# Designing a minibinder for Schistosoma cytochrome c oxidase assembly factor 6

Target sequence: MKTSTDFISKSKREKCWKSRDAFWECVTDVIAKNSEPDDKLVRKQCNKQRKLYEEMCPRIWIEMLVGY

Starting minibinder: PREEFLEVLRKLKKLRSELEKGGSSVEEIFKAIIRVARRLESVLNSSGEEPLAKNASRIRKVFERNSKKISPKSLRLAVSFFMRLIASALFSQ

Computed backbone of the complex, before any changes:
Amino acid sequence: MKTSTDFISKSKREKCWKSRDAFWECVTDVIAKNSEPDDKLVRKQCNKQRKLYEEMCPRIWIEMLVGY
Amino acid sequence: PREEFLEVLRKLKKLRSELEKGGSSVEEIFKAIIRVARRLESVLNSSGEEPLAKNASRIRKVFERNSKKISPKSLRLAVSFFMRLIASALFSQ
Repeated sequence: MKTSTDFISKSKREKCWKSRDAFWECVTDVIAKNSEPDDKLVRKQCNKQRKLYEEMCPRIWIEMLVGY
Repeated sequence: PREEFLEVLRKLKKLRSELEKGGSSVEEIFKAIIRVARRLESVLNSSGEEPLAKNASRIRKVFERNSKKISPKSLRLAVSFFMRLIASALFSQ
């Protein structure tokens, strides 16, 4: 018996992957275009992509990644 | 591939700690970061994470291209980006 939860999870996972990849493409572009990239510049220029990534991947805590 | 990602993450944490202590050669830490980044690219590719592997490769090449201008600050930034990229791969599993 198939449940709607399984279908929603698969679709949500694909949106998560797409938003994750879009975010990292933005981060990489900023790094490649600037001679002295820093975290503040990346946050400013990729803020829209980061917010979408956080929305589509609710288990992702970008701020926790900074503490590594 | 979870164990392999965690292995790379541990190596990056160690390199970050070495940068914070300031006792290790900047050039040796740089070479180690590049070696770990290449390992990360391999793990990402074998895990089917080709878009992330492409981005990791691009980041590595930017830092390799600027090798004459490396600094502890730029190396800490590189480690931070690679650690965040690993976390992105782990949380998307």

All structures and outcomes here come from computer prediction, and none has been measured in an experiment.

## Helices 3 and 4 of the binder

What do P51V, L77S and S88T do to the starting design? Predicted binding is reduced. V51 still meets target D21, but the small S77 only grazes the target loop around P37, where leucine rested. T88 keeps serine's hydrogen bond to target W24 and loses the one to Y53. Either loss could matter.

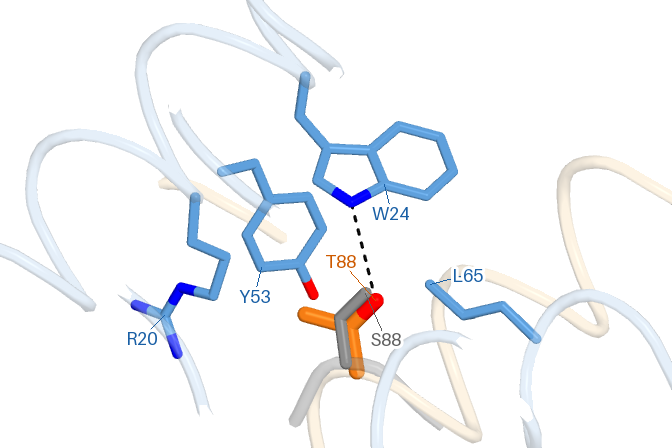
S88T beside target R20, W24 and Y53, with the old side chain gray, the new one orange and target residues blue. Throughout, dashed lines are the polar contacts of just the one model drawn; the discussion ignores those that don't recur across predictions.

How does the starting design respond to L19I, N66Y and A87R? Predicted binding is improved, and this becomes the incumbent. N66 hardly reached target S35, whereas Y66 lies along S35, E36 and P37 and hydrogen-bonds to the backbone of N34 through E36. Neither I19 nor R87 holds a lasting contact, and A87's contact with target L65 goes. Tyrosine is the likeliest contributor, though it is not tested alone.

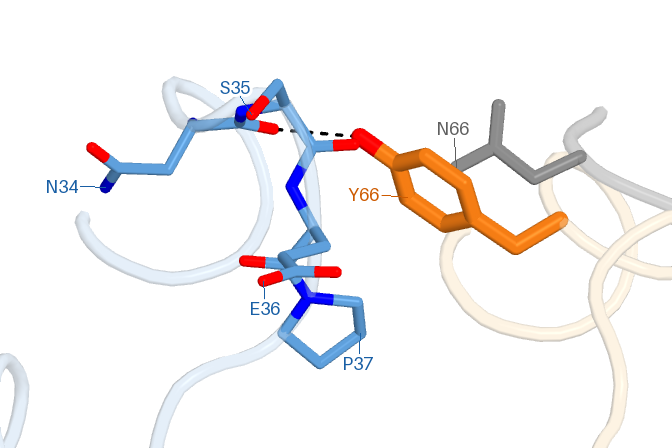
N66Y with target N34, S35, E36 and P37.

What follows from R58F, R65Y and F81L? The design scores far below the incumbent. F58 touches target T28 and A32 but gives up arginine's hydrogen bond to T28 and salt bridge with D29. Y65 loses a hydrogen bond to the backbone of target A32, and L81 only brushes the hydrophobic patch around target V27 and I31. The damage cannot be assigned to one change.

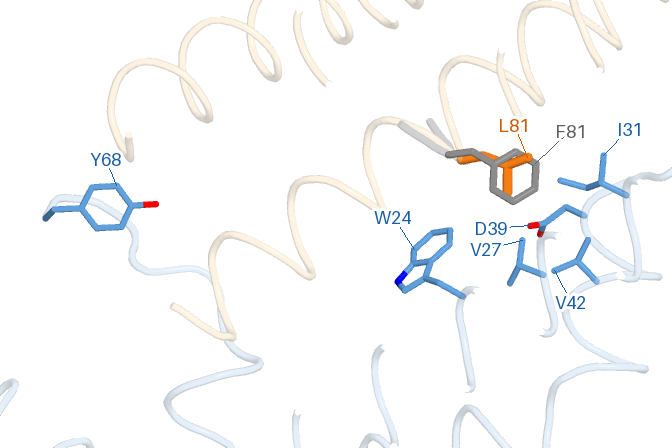
F81L with target W24, V27, I31 and Y68.

## Around the target's P37 loop

What is the effect of Y66Q with L77F? The predicted effect is positive, and both changes join the incumbent. Q66 surrenders tyrosine's hydrogen bonds, but F77 spans target I31, P37 and D38, and binder F81 gains contact with target W24. The larger ring probably fills the space between the target's helix and loop well enough to outweigh that loss.

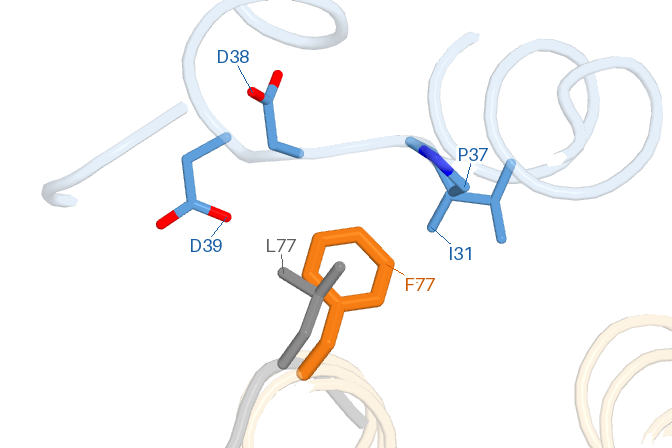
L77F with target I31, P37, D38 and D39.

How do N55A and F77S fare? Predicted binding is weaker. A55 largely withdraws from target W24 and T28, while S77 leaves I31 and D38 and scarcely reaches P37. Both changes shrink side chains that covered target surface, which plausibly explains the decline.

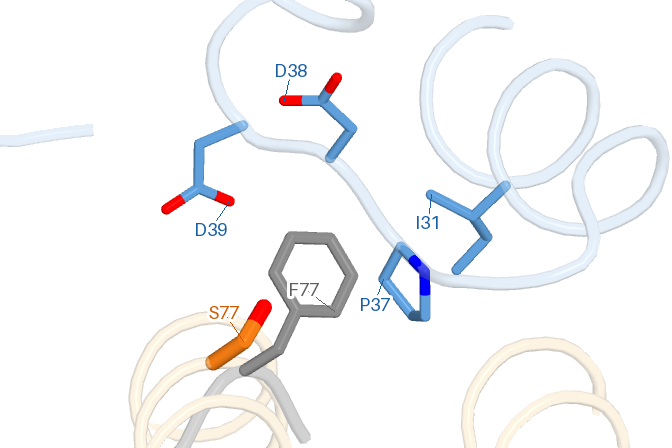
F77S with target I31, P37, D38 and D39.

## The binder's arginines and their neighbors

What happens with R58A, F77S and R84E? Predicted binding is much weaker. A58 loses the salt bridge with target D29, and E84 loses both the bridge with D39 and a hydrogen bond to the backbone of V66. The binder settles differently, with E84 pairing with target R50 and S77 bonding to the P37 backbone, but these evidently do not compensate.

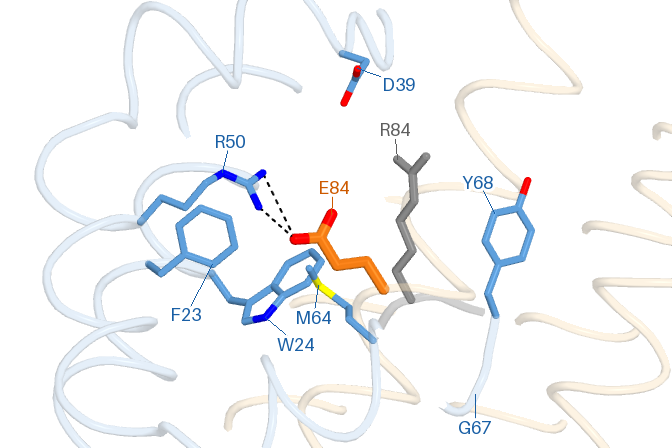
R84E with target W24, D39, R50 and Y68.

Where do F77S, L85I and S88T leave the design? It scores far below the incumbent. S77 has no lasting hold on the target, I85 still meets target W24, and T88 again loses the hydrogen bond to Y53. Threonine's extra methyl group may fit poorly at this polar site.

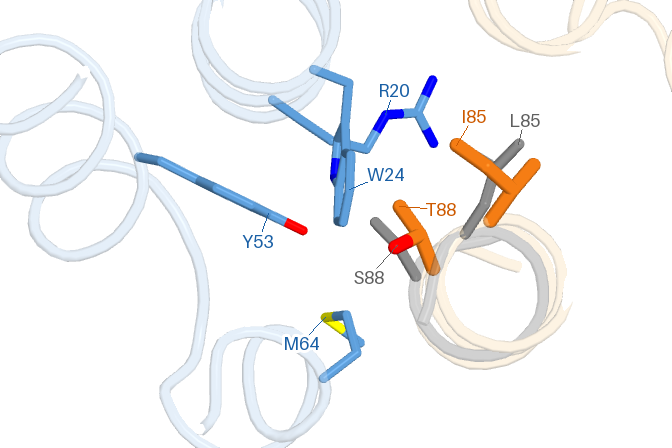
S88T and L85I with target R20, W24 and Y53.

What do R58A and R84E do when F77 stays in place? The predicted effect is strongly negative. The salt bridges to target D29 and D39 disappear, and the binder moves, with E84 now pairing with target R43. These two changes thus suffice for a large drop, probably because this acidic stretch suits positive partners.

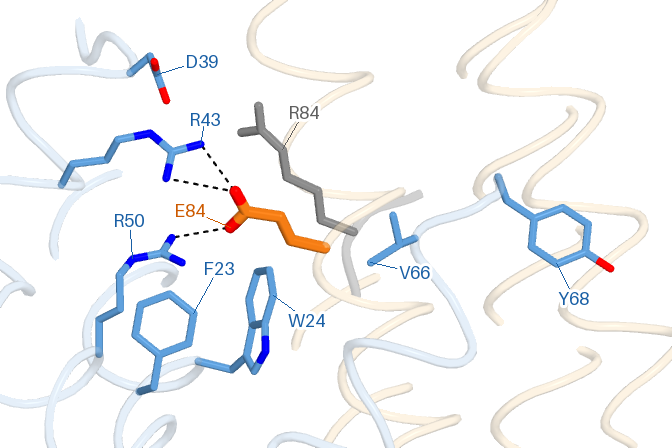
R84E with target W24, D39, R43 and V66.

How does the incumbent take R84Q and S92A? Predicted binding is reduced. Q84 still lies against target W24 and Y68 but lacks the D39 salt bridge and the V66 backbone bond. A92 touches target W17 but loses serine's hydrogen bonds to W17 and R20. Nonpolar contact alone seems a poor substitute.

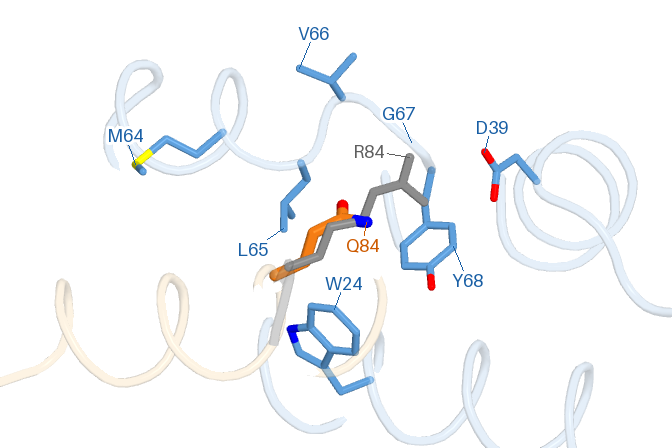
R84Q with target W24, D39, V66 and Y68.

What comes of N55A, F77S and L85I? The result scores below the incumbent. A55 recedes from target W24 and T28, and the binder repositions, with S77 bonding to the P37 backbone but missing I31. I85 keeps its W24 contact. The drop is milder than when S88T accompanied F77S and L85I, which suggests that S88T is costly.

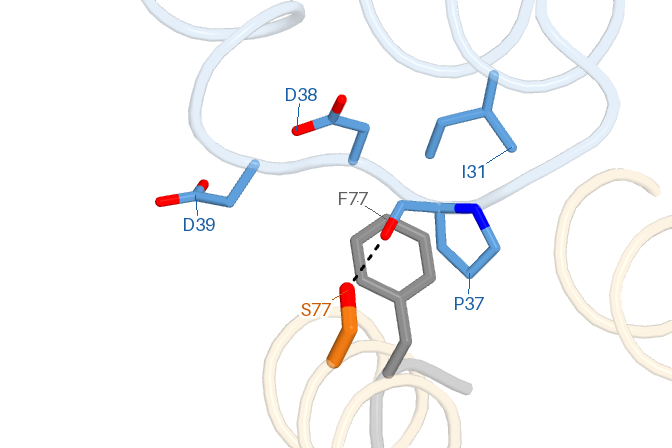
F77S with target I31, P37, D38 and D39.

## Around target W24

What is the outcome of R84F with S88K? Predicted binding is sharply reduced. The complex cannot be modelled reliably, so the new contacts are unknown. Phenylalanine cannot replace R84's salt bridge with target D39, and lysine may be too long for the site where S88 bonds to target W24 and Y53.

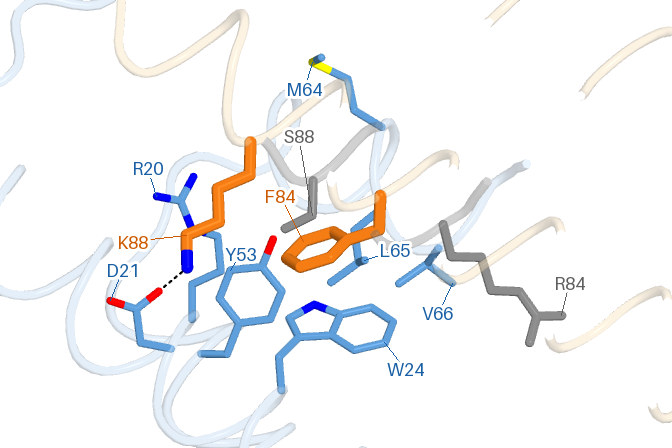
R84F and S88K with target R20, W24, Y53 and V66.

And what of L52F with L85K? This design scores far below the incumbent, and its placement on the target is uncertain. Both leucines lay against target W24, with L52 also touching R20. Crowding by phenylalanine or burial of lysine's charge could be responsible, but no trustworthy contacts tell them apart.

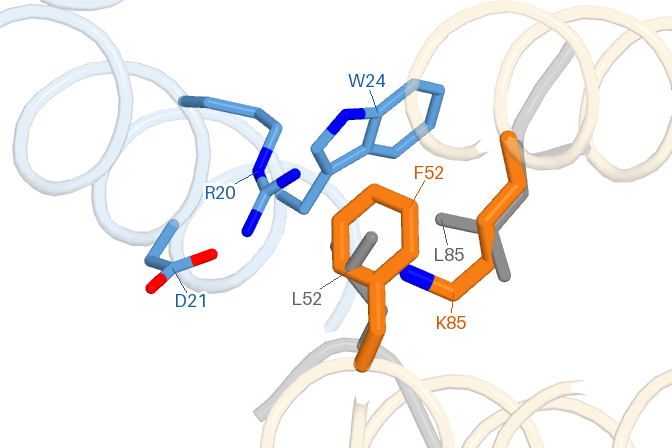
L52F and L85K with target R20, D21 and W24.

## The end of binder helix 4 and nearby sites

How do N55A, F77S and S92A compare with the incumbent? Predicted binding is weaker. A55 and S77 keep only faint contact with the target, and A92 loses the hydrogen bonds to target W17 and R20. The decline is in the same range as for N55A and F77S alone, so this round leaves the contribution of S92 unclear.

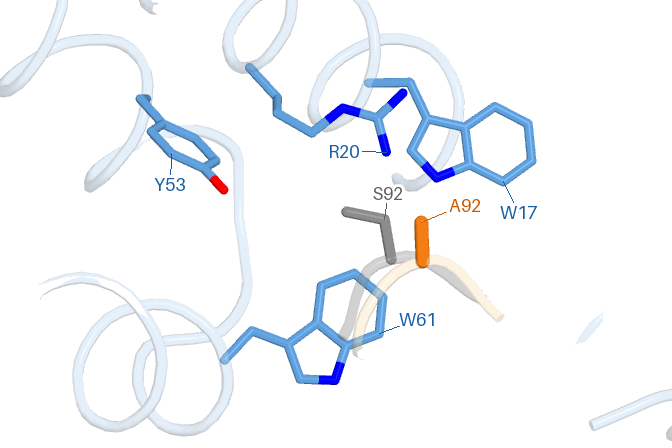
S92A with target W17, R20 and W61.

What do S88V, F91V and S92W bring? The predicted effect is negative. W92 spreads over target C16, W17, R20 and W61, and V91 retains contact with W61 and M64. However, the hydrogen bonds made by S88, S92 and the F91 backbone all vanish. Added hydrophobic contact apparently fails to repay them.

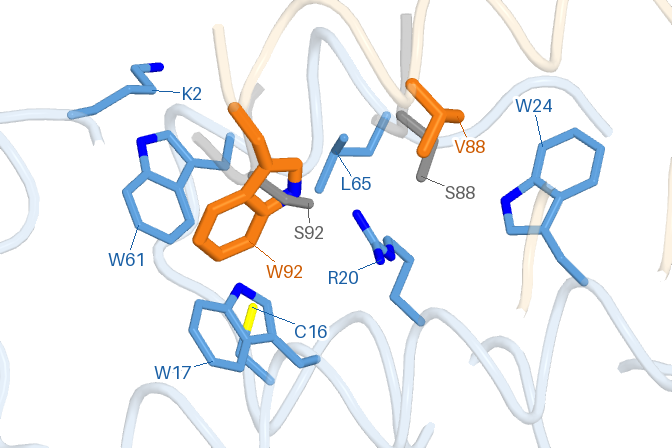
S92W and S88V with target W17, R20, W24 and W61.

What results from E49L, L52K and F91R? Predicted binding is greatly reduced. L49 loses the salt bridge with target R20, while K52 leaves W24 and puts a positive charge near that same arginine. R91 only skims target W61 and M64, a hydrophobic surface that likely suits phenylalanine better. Binder S88 also loses its bond to target Y53.

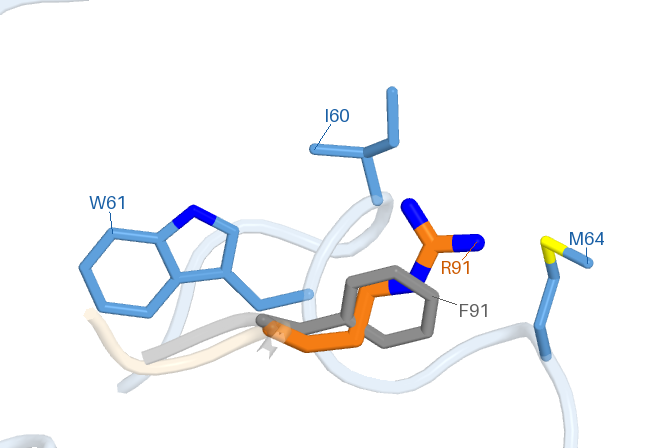
F91R with target I60, W61 and M64.

How does F77S combine with F91A? The pair scores far below the incumbent. S77 barely reaches target P37, and A91 keeps its backbone bond to W61 but loses M64. The drop exceeds that of F77S with N55A, suggesting that the ring at 91 contributes in its own right.

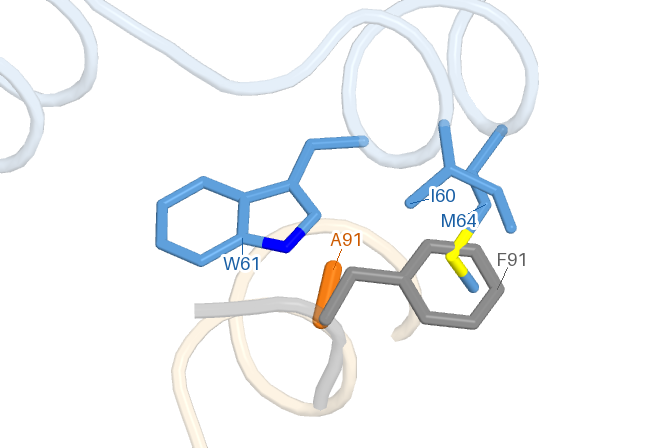
F91A with target I60, W61 and M64.

## The patch around target I31

What do N55A and F81L do together? Predicted binding is essentially unchanged, and the incumbent stays. A55 loosens its contact with target W24 and T28, and L81 keeps I31 but loses W24 and V27. New contacts elsewhere, including a hydrogen bond from binder R58 to target T28, may compensate. This tolerance points to F77S as the likelier cause in earlier rounds containing N55A. It also casts suspicion on R58F or R65Y in the earlier F81L round, although that used a different incumbent.

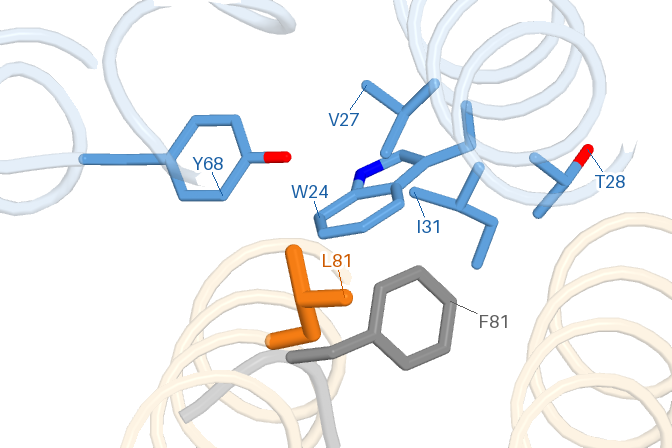
F81L with target W24, V27, T28 and I31.

## What this target wants

The best design is the incumbent from the Y66Q and L77F round. It carries L19I, N66Q, L77F and A87R relative to the start, and its predicted binding is much stronger, with a confidently modelled interface in which binder R87 touches target M64.

Final sequence: PREEFLEVLRKLKKLRSEIEKGGSSVEEIFKAIIRVARRLESVLNSSGEEPLAKNASRIRKVFERQSKKISPKSLRFAVSFFMRLIRSALFSQ

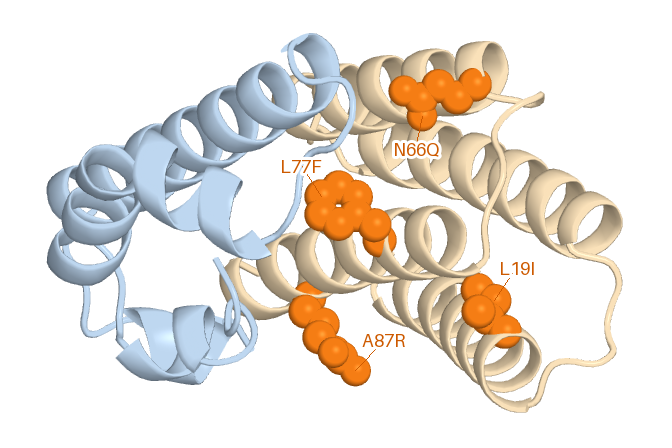
The final complex, with the target pale blue, the binder pale orange and side chains that differ from the start as orange spheres.

The predictions favor a hydrophobic center, with binder L52 and L85 against target W24, flanked by aromatic rings: F77 at target I31 and P37, and F91 at W61 and M64. Around these they favor matched charges, with binder R58 facing target D29, R84 facing D39 and E49 facing R20. Small hydroxyl side chains complete the interface, with binder S88 bonding to target W24 and Y53 and, less clearly needed, S92 to R20.

Binder positions 55 and 81 appear to tolerate smaller side chains, and tyrosine at 66 is dispensable alongside F77. The predictions argue against shrinking 77 or 91, removing the positive charges at 58 and 84, enlarging 88, or placing lysine at 52 or 85. Since every round combines changes, each single-position preference remains an inference.